Interviewer: The target is the plasmid stabilization system protein from Alteromonadales: MAKYKLSPDAADDIERLFLFGIDRFGVNQATKYLSGLEIRLDQIAHTPATYPKVSHIRPGYRRSVYGVHTIYFRTIESCNQIEISRVIGREHLEDL

The starting antibody Fv, numbered sequentially along each chain, is: VH: QITLKESGPTLVKPTQTLTLTCTVSGFSLTSYGVNWIRQPPGKALEWLGVIYTKGDTDYNAAFMSRLTITKDNSKNQVVLTMNNMDPVDTATYYCARNGQNFFSYYLDYWGQGTLVTVSS VL: DIQMTQSPSSLSASVGDRVTITCKASQDIIMILAWYQQKPGKAPKLLIYDAETRFTGVPDRFSGSGYGTDFTFTISSLQPEDIATYFCQQSLDDPWTFGQGTKLEIK

Folding the sequences together gives this model.
Amino acid sequence: MAKYKLSPDAADDIERLFLFGIDRFGVNQATKYLSGLEIRLDQIAHTPATYPKVSHIRPGYRRSVYGVHTIYFRTIESCNQIEISRVIGREHLEDL
Amino acid sequence: QITLKESGPTLVKPTQTLTLTCTVSGFSLTSYGVNWIRQPPGKALEWLGVIYTKGDTDYNAAFMSRLTITKDNSKNQVVLTMNNMDPVDTATYYCARNGQNFFSYYLDYWGQGTLVTVSS
Amino acid sequence: DIQMTQSPSSLSASVGDRVTITCKASQDIIMILAWYQQKPGKAPKLLIYDAETRFTGVPDRFSGSGYGTDFTFTISSLQPEDIATYFCQQSLDDPWTFGQGTKLEIK
């Protein structure tokens, strides 16, 4: 089965959402959300073509909605691997 | 007091375009998104789509080809446009505020709904 | 799409009874589930979000529990004003989907 990798930006995004979750909502809720996010990333790697394209915003990209976040990803053609490019809040959680 | 109210025609002929307006009060469209949901008589609720604070939209793929949601922040209005109406689109249409907590959205305040009948 | 299946579709109970309604998701939705009450001829009202958190102003006889795919909604002591249809809803993945509803009647 295909695996995925996180871009540096996506790794930072995930770290920020986790730390924000812990700070504002507590470790229990943040951990549950992060565990589900990891499962979703595995699902994306397994069936990437089932997710809609966002070519007009990011050529060659697809997205997956997860809770209050959007996961942007692409296939790396040279190795057929999924790269998770960003994990961004839909209402702009950039204040983290 | 947070309120939402749907307004528009209650009778539409097949093939016509439905336009509904949701007027909101007690909160700003720059602070909360708004959803559109419908309920056909005797059936389950169906989510149609959402417009977020920055104007981005997400639509239910089943309606995406004929559905547009827009808004005017200064008028406190969110507008649903649905093309090519069919009798199966007969339903009560609701707008609802996009409530957000930690890691979830939920429909925290709803309008009273407006029944739209599609018939010849 | 994530299917939400409620059980039962309808039930009758007496005032003071404990009422339990279940909701099953076709995929893991963590705790990202809400419960709504819809009285006849009226719009839905939010009761519970995040599976078990009561919304502002909701009486404490209403409660929810569950995680993953199996969720329960409970009215600890049924009141006459609780006649309604109750819906679960997930907002983890689009399209956001609702259960078919459970119609509750007072016997």

Designer: Every structure and effect described here comes from a computational prediction, not a measurement.

Interviewer: What does VH Y52F do?

Designer: It is predicted to be advantageous. VH Tyr52, in CDR-H2, rests against the target's loop residues Arg90 and Glu91, and phenylalanine keeps those contacts without the hydroxyl. The ring seems sufficient, although the contacts do not explain the gain. This mutant becomes the working design.

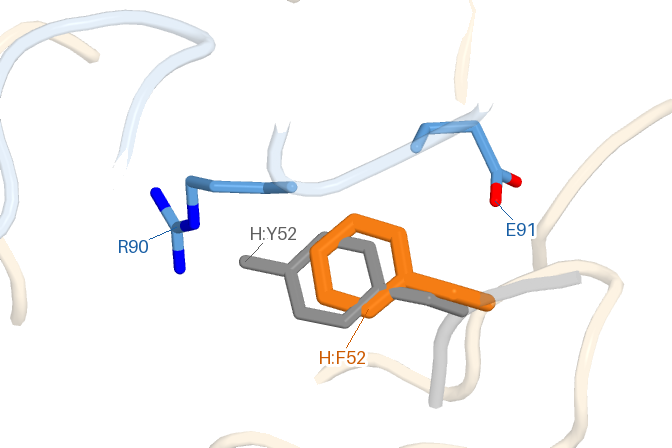
VH Y52F beside target Arg90 and Glu91, with the old side chain gray, the new one orange and target residues blue. The close-ups each come from a single predicted structure, whose polar contacts are dashed; the description keeps to bonds found in a majority of the models.

Interviewer: What about VH K54W, in the same loop?

Designer: Predicted binding is much weaker. VH Lys54 lies against target His92, whereas tryptophan meets target Arg90 and Leu93. Meanwhile, VH Thr53 loses its hydrogen bonds to target Glu91, and VH Asp58 its salt bridge to target Arg90. The bulky ring probably disturbs its neighbours' polar contacts, and lysine stays.

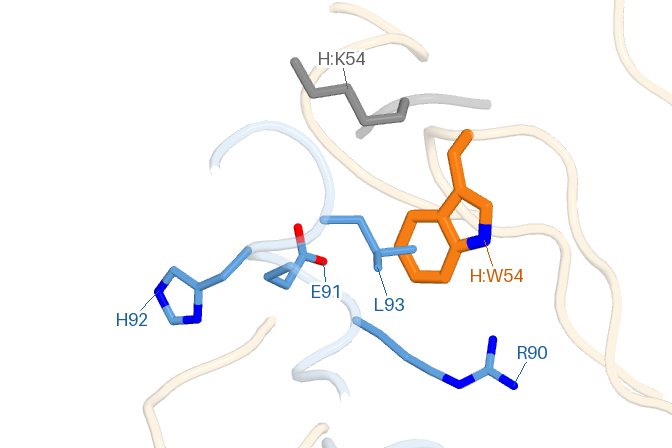
VH K54W with target Arg90, Glu91, His92 and Leu93.

Interviewer: How does VH F102Q + VL D94R fare?

Designer: It is expected to reduce affinity sharply. In CDR-H3, VH Phe102 covers a hydrophobic target patch of Leu17, Phe20, Gly21, Phe25 and Leu93. Glutamine hydrogen-bonds to the backbone of that Leu17 but covers less of the patch. In CDR-L3, replacing VL Asp94 with arginine turns a salt bridge with target Arg90 into a meeting of positive charges. Either change could be costly, and neither is kept.

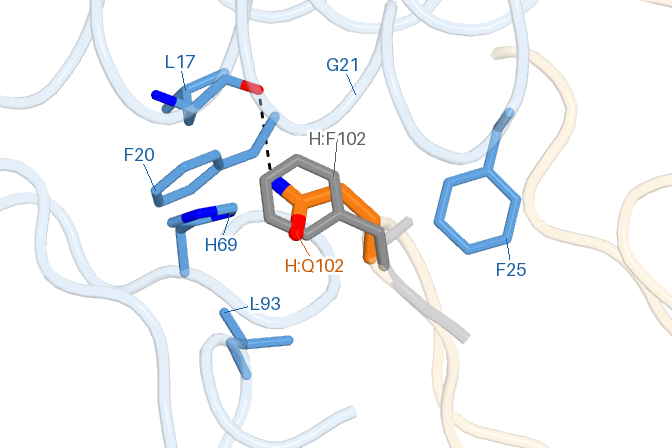
VH F102Q among target Leu17, Phe20, Gly21, Phe25 and Leu93.

Interviewer: And VL D93I?

Designer: By the model, this mutant is far less likely to bind. VL Asp93, in CDR-L3, forms a salt bridge with Arg40 on a target helix. Isoleucine cannot pair with that charge and finds no lasting contact. The antibody also shifts, and VH Phe103 loses touch with target Gln29, suggesting that the salt bridge helps position the binder. Aspartate remains.

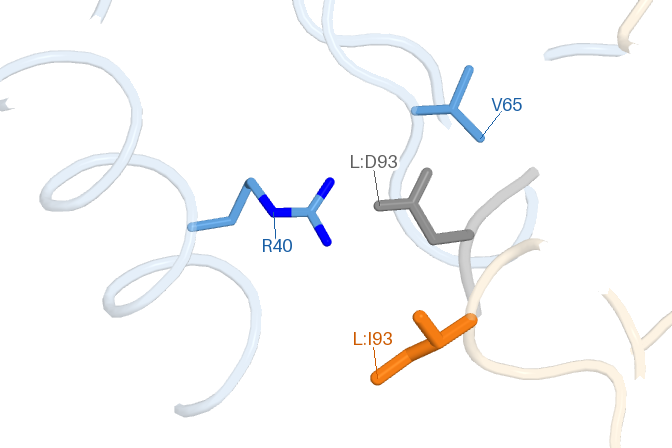
VL D93I near target Arg40 and Val65.

Interviewer: What happens with VH F102Y + VL S91T?

Designer: The pair is predicted to be tolerated. Tyrosine at VH 102 still meets target Phe20, Phe25 and Leu93, though no longer Leu17 or Gly21, so an aromatic ring may preserve enough of the packing. At VL 91, threonine only grazes target Gly67, as serine does. With no clear gain, the working design is unchanged.

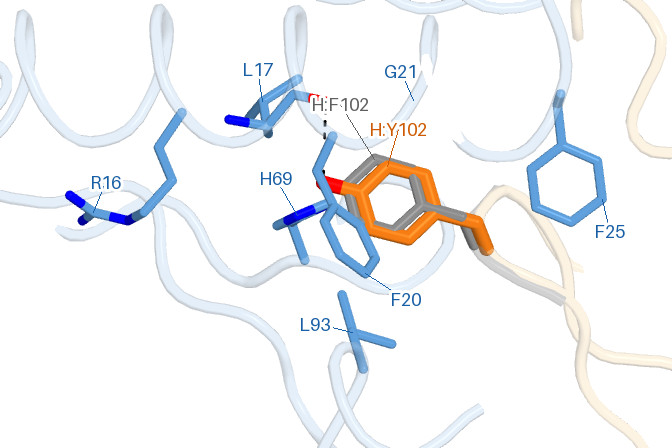
VH F102Y with target Leu17, Phe20, Gly21, Phe25 and Leu93.

Interviewer: In CDR-L1, what comes of VL I30V + VL M31F?

Designer: These changes are expected to enhance affinity. VL Met31 only brushes target Gln29 and Lys32, while phenylalanine settles against them and Tyr33. VL position 30 moves its contact from target Tyr33 to Lys32. The ring plausibly covers this helix better, but its effect cannot be separated from that of the smaller valine. Both changes join VH Y52F in the working design.

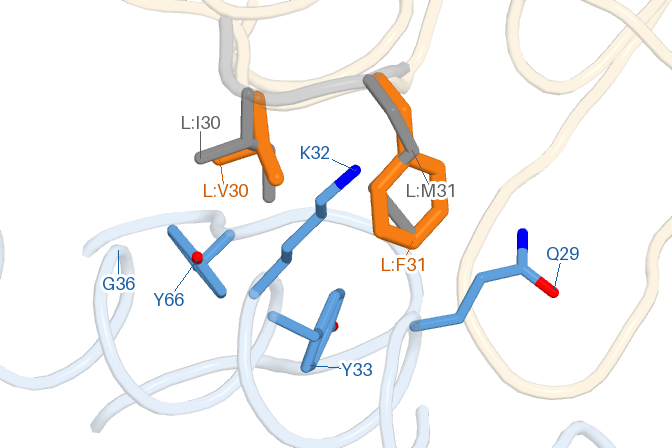
VL I30V + VL M31F alongside target Gln29, Lys32 and Tyr33.

Interviewer: How does VH F103M + VL L92Q compare with that?

Designer: It is predicted to be very damaging. Methionine keeps most contacts of VH Phe103 but loses target Gly21. Glutamine, like VL Leu92, lies on target Tyr66 and bonds backbone to backbone with Gly67, even adding a hydrogen bond there. However, VL Val30 parts from target Lys32, and VL Phe31 from target Gln29. Looser packing may outweigh the new bond, though neither change is isolated. Both are dropped.

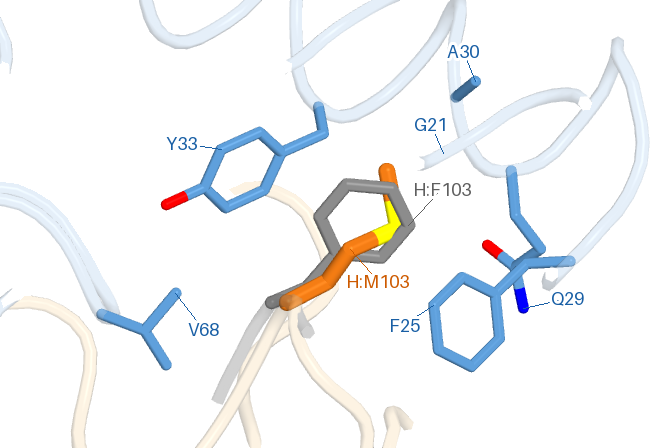
VH F103M among target Gly21, Phe25, Gln29, Ala30 and Tyr33.

Interviewer: What is the effect of VH K54Q?

Designer: Predicted binding is about the same. VH Lys54 touches and hydrogen-bonds to target His92, while glutamine has no consistent partner. That contact therefore looks dispensable, which suggests that tryptophan's problem here is its bulk. The working design keeps lysine.

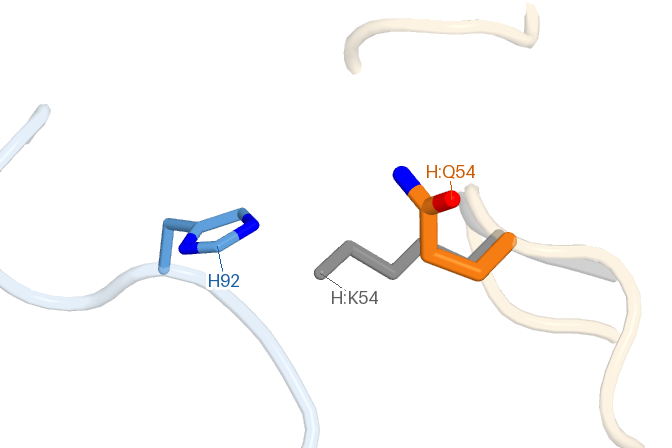
VH K54Q next to target His92.

Interviewer: And VH T53S + VH F103Y?

Designer: This mutant is about as likely to bind as the working design, by the model. Serine retains the hydrogen bonds from VH 53 to target Glu91, without threonine's packing. Tyrosine at VH 103 gives up target Gln29 but hydrogen-bonds to the target backbone at Leu17 and Val68, while VH Phe102 loses target Leu93. Gains and losses may balance, and the pair is not carried forward.

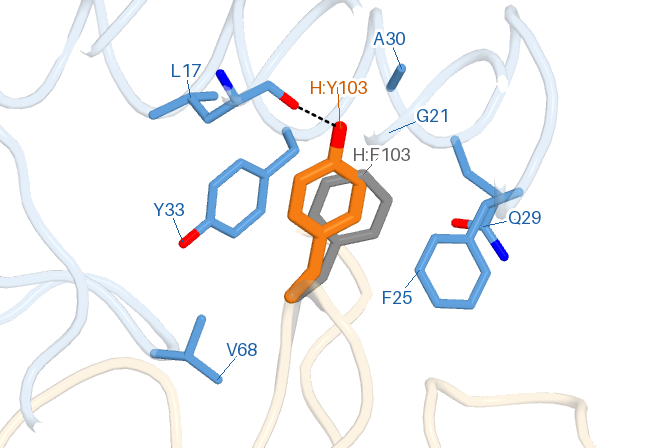
VH F103Y with target Leu17, Gly21, Phe25, Tyr33 and Val68.

Interviewer: Where does VH D58L lead?

Designer: It is predicted to be tolerated. VH Asp58, in CDR-H2, forms salt bridges with target Arg63 and Arg90. Leucine gives these up and leans on target Val65, and VH Lys54 loses its packing against target His92. The new hydrophobic contact may compensate for the missing charge. Aspartate stays, but it does not appear essential.

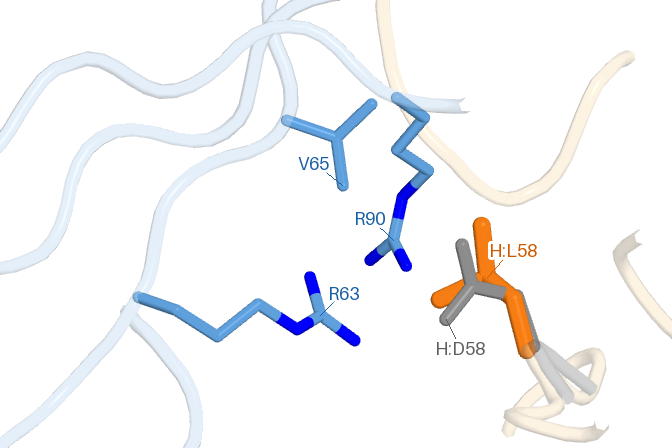
VH D58L beside target Arg63, Val65 and Arg90.

Interviewer: What about VH F52Y + VH Q100E?

Designer: Little change in affinity is expected. The restored tyrosine keeps the ring against target Arg90 and Glu91 and adds a hydrogen bond to that arginine. VH Gln100 touches target Glu91, so glutamate there brings negative charges together. The contacts do not explain why this pair comes out level when phenylalanine alone is favored over tyrosine in the starting design. Neither change is adopted.

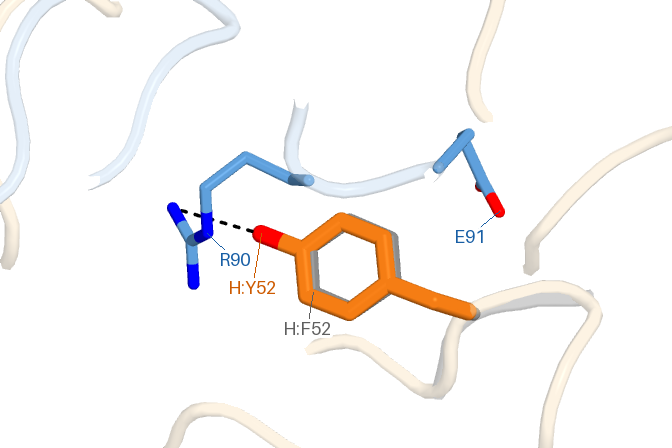
VH F52Y with target Arg90 and Glu91.

Interviewer: How does VH D58Y turn out?

Designer: The model makes it far less likely to bind. It gives no reliable placement for the antibody, so I cannot say what replaces the salt bridges to target Arg63 and Arg90. Since leucine is tolerated, lost charge alone is an unlikely cause, and the larger, rigid ring may simply not fit. The mutant is set aside.

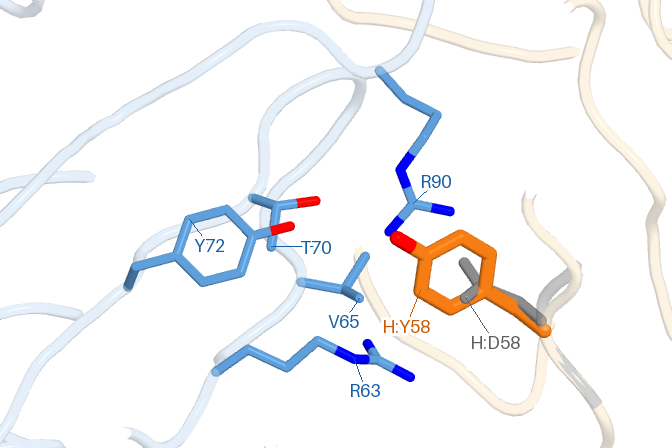
VH D58Y laid onto the working design's pose, near target Arg63, Val65, Thr70, Tyr72 and Arg90.

Interviewer: Back in CDR-L3, what does VL S91R + VL L92D do?

Designer: Predicted binding is far weaker, and the contacts do not show why. Arginine at VL 91 hardly reaches target Gly67, much like serine. Aspartate at VL 92 keeps leucine's contacts with target Tyr66 and Gly67 and adds a salt bridge to target Arg40. Burying new charges could carry a cost, but that is conjecture. Serine and leucine remain.

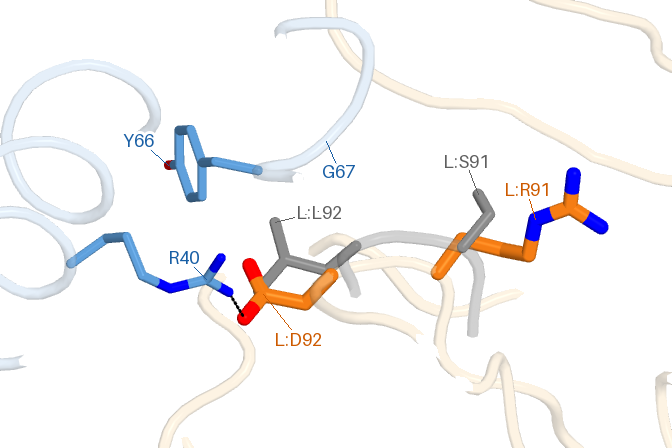
VL S91R + VL L92D by target Arg40, Tyr66 and Gly67.

Interviewer: What does VL D93I do now that CDR-L1 has changed?

Designer: Again it is expected to reduce affinity greatly. This time isoleucine does rest against target Arg40, but the salt bridge is still gone. The loss in both backgrounds suggests that this position needs charge pairing more than simple contact, and aspartate is retained.

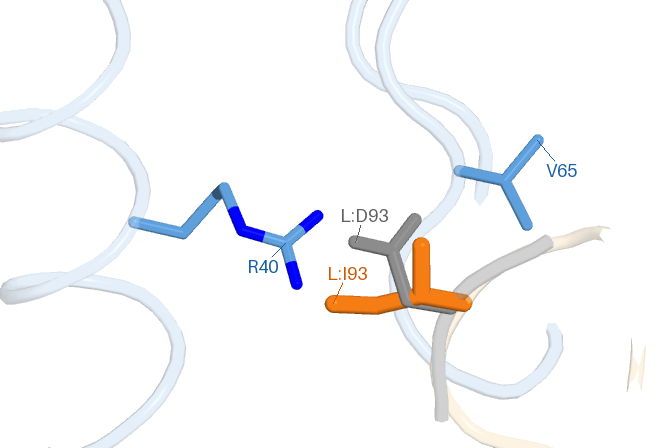
VL D93I with target Arg40 and Val65.

Interviewer: And VH T53S + VH N101G?

Designer: That combination is predicted to be damaging. Here serine at VH 53 loses threonine's hold on target Glu91 altogether. VH Asn101 lies against target Phe25, whereas glycine only skims target Val68, and VH Phe102 loses target Leu93. Glycine may loosen CDR-H3, but the serine could contribute too. Neither enters the working design.

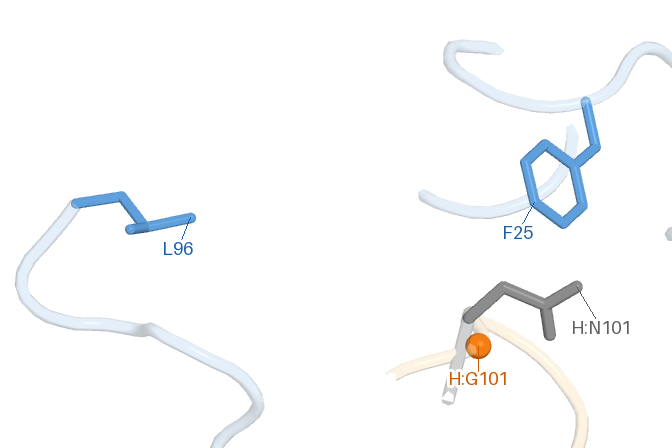
VH N101G near target Phe25 and Leu96.

Interviewer: What follows from VH F52E + VH Y105N?

Designer: Weaker binding is predicted. Glutamate at VH 52 stays against target Arg90 and Glu91, gaining a salt bridge to the arginine. In CDR-H3, VH Tyr105 contacts target Val68 and Glu91, and asparagine trades this for a hydrogen bond to the backbone of target Gly67. The polar gains apparently do not make up for the aromatic rings removed together, so both rings stay.

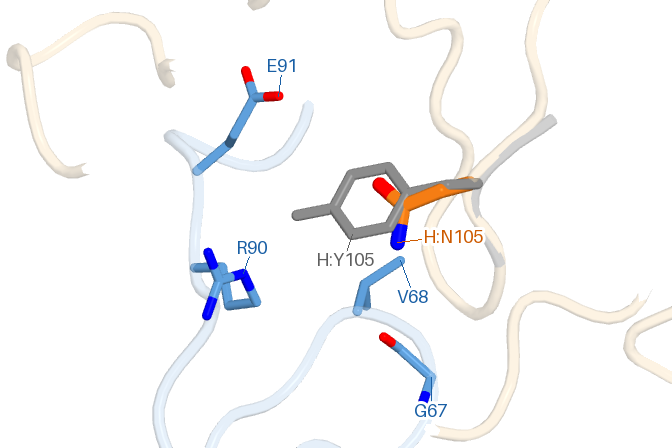
VH Y105N among target Gly67, Val68, Arg90 and Glu91.

Interviewer: How about VH F52D + VH F103L?

Designer: It is predicted to be severely damaging. The changes remove the ring facing target Arg90 and Glu91 and the ring lying among target Gly21, Phe25 and Tyr33. No trustworthy bound arrangement emerges, so lost aromatic packing is only a possible reason, and neither change can be singled out. The working design stands.

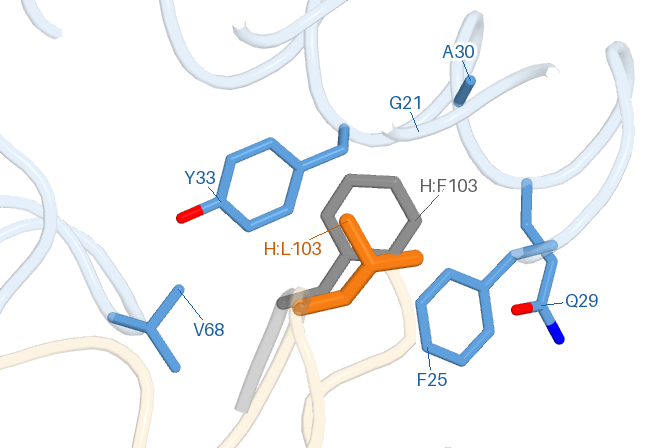
VH F103L with target Gly21, Phe25, Gln29, Ala30 and Tyr33.

Interviewer: What does VH F52L + VH T53S give?

Designer: A mutant that is less likely to bind, by the model. Leucine still meets target Arg90 and Glu91, and serine keeps the hydrogen bonds to that glutamate but loses threonine's packing. A flat ring and a threonine methyl together may fit this loop more closely. These changes are not kept.

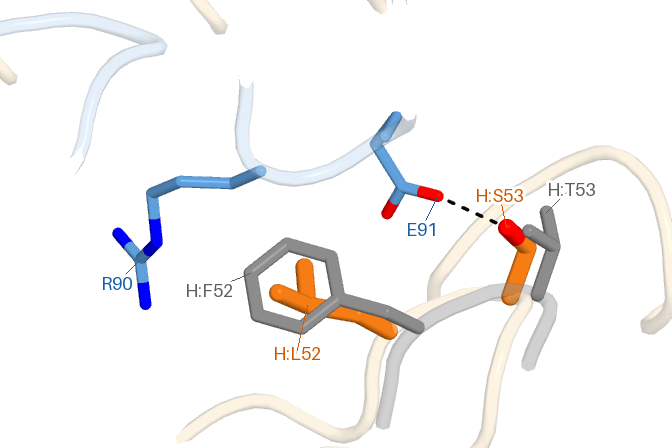
VH F52L + VH T53S beside target Arg90 and Glu91.

Interviewer: Which design ranks highest overall?

Designer: The one carrying VH Y52F + VL I30V + VL M31F. Its predicted binding is much stronger than that of the start, with moderate confidence in the modelled interface.

Its sequence is: VH: QITLKESGPTLVKPTQTLTLTCTVSGFSLTSYGVNWIRQPPGKALEWLGVIFTKGDTDYNAAFMSRLTITKDNSKNQVVLTMNNMDPVDTATYYCARNGQNFFSYYLDYWGQGTLVTVSS VL: DIQMTQSPSSLSASVGDRVTITCKASQDIVFILAWYQQKPGKAPKLLIYDAETRFTGVPDRFSGSGYGTDFTFTISSLQPEDIATYFCQQSLDDPWTFGQGTKLEIK

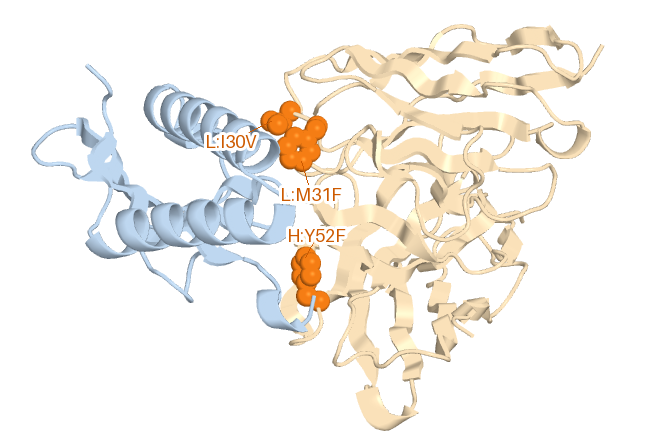
The whole final complex, with the target pale blue, the binder pale orange and side chains that differ from the start as orange spheres.

Interviewer: So what does this target want from a binder?

Designer: The predictions favor aromatic rings against its helices. VH Phe102 and Phe103 cover the surface around target Phe20, Phe25 and Tyr33, and mutants with tyrosine at either position are tolerated. VL Phe31, paired with VL Val30, extends that cover along target Gln29, Lys32 and Tyr33.

At the target's Arg90 and Glu91 loop, they favor phenylalanine at VH 52, hydrogen bonding from VH Thr53 and the ring of VH Tyr105. In CDR-L3, the clearest preference is for the negative charge of VL Asp93 opposite target Arg40, with VL Leu92 beside target Tyr66 and Gly67.

There is some freedom at VH 54 and 58, which accept glutamine and leucine respectively, but the large aromatics tried there are best avoided. So, on the less certain evidence of paired changes, are nonaromatic residues at VH 52, 102, 103 and 105, glycine at VH 101, and arginine at VL 91 or 94. An added hydrogen bond or salt bridge does not by itself signal stronger predicted binding, especially when existing packing is lost.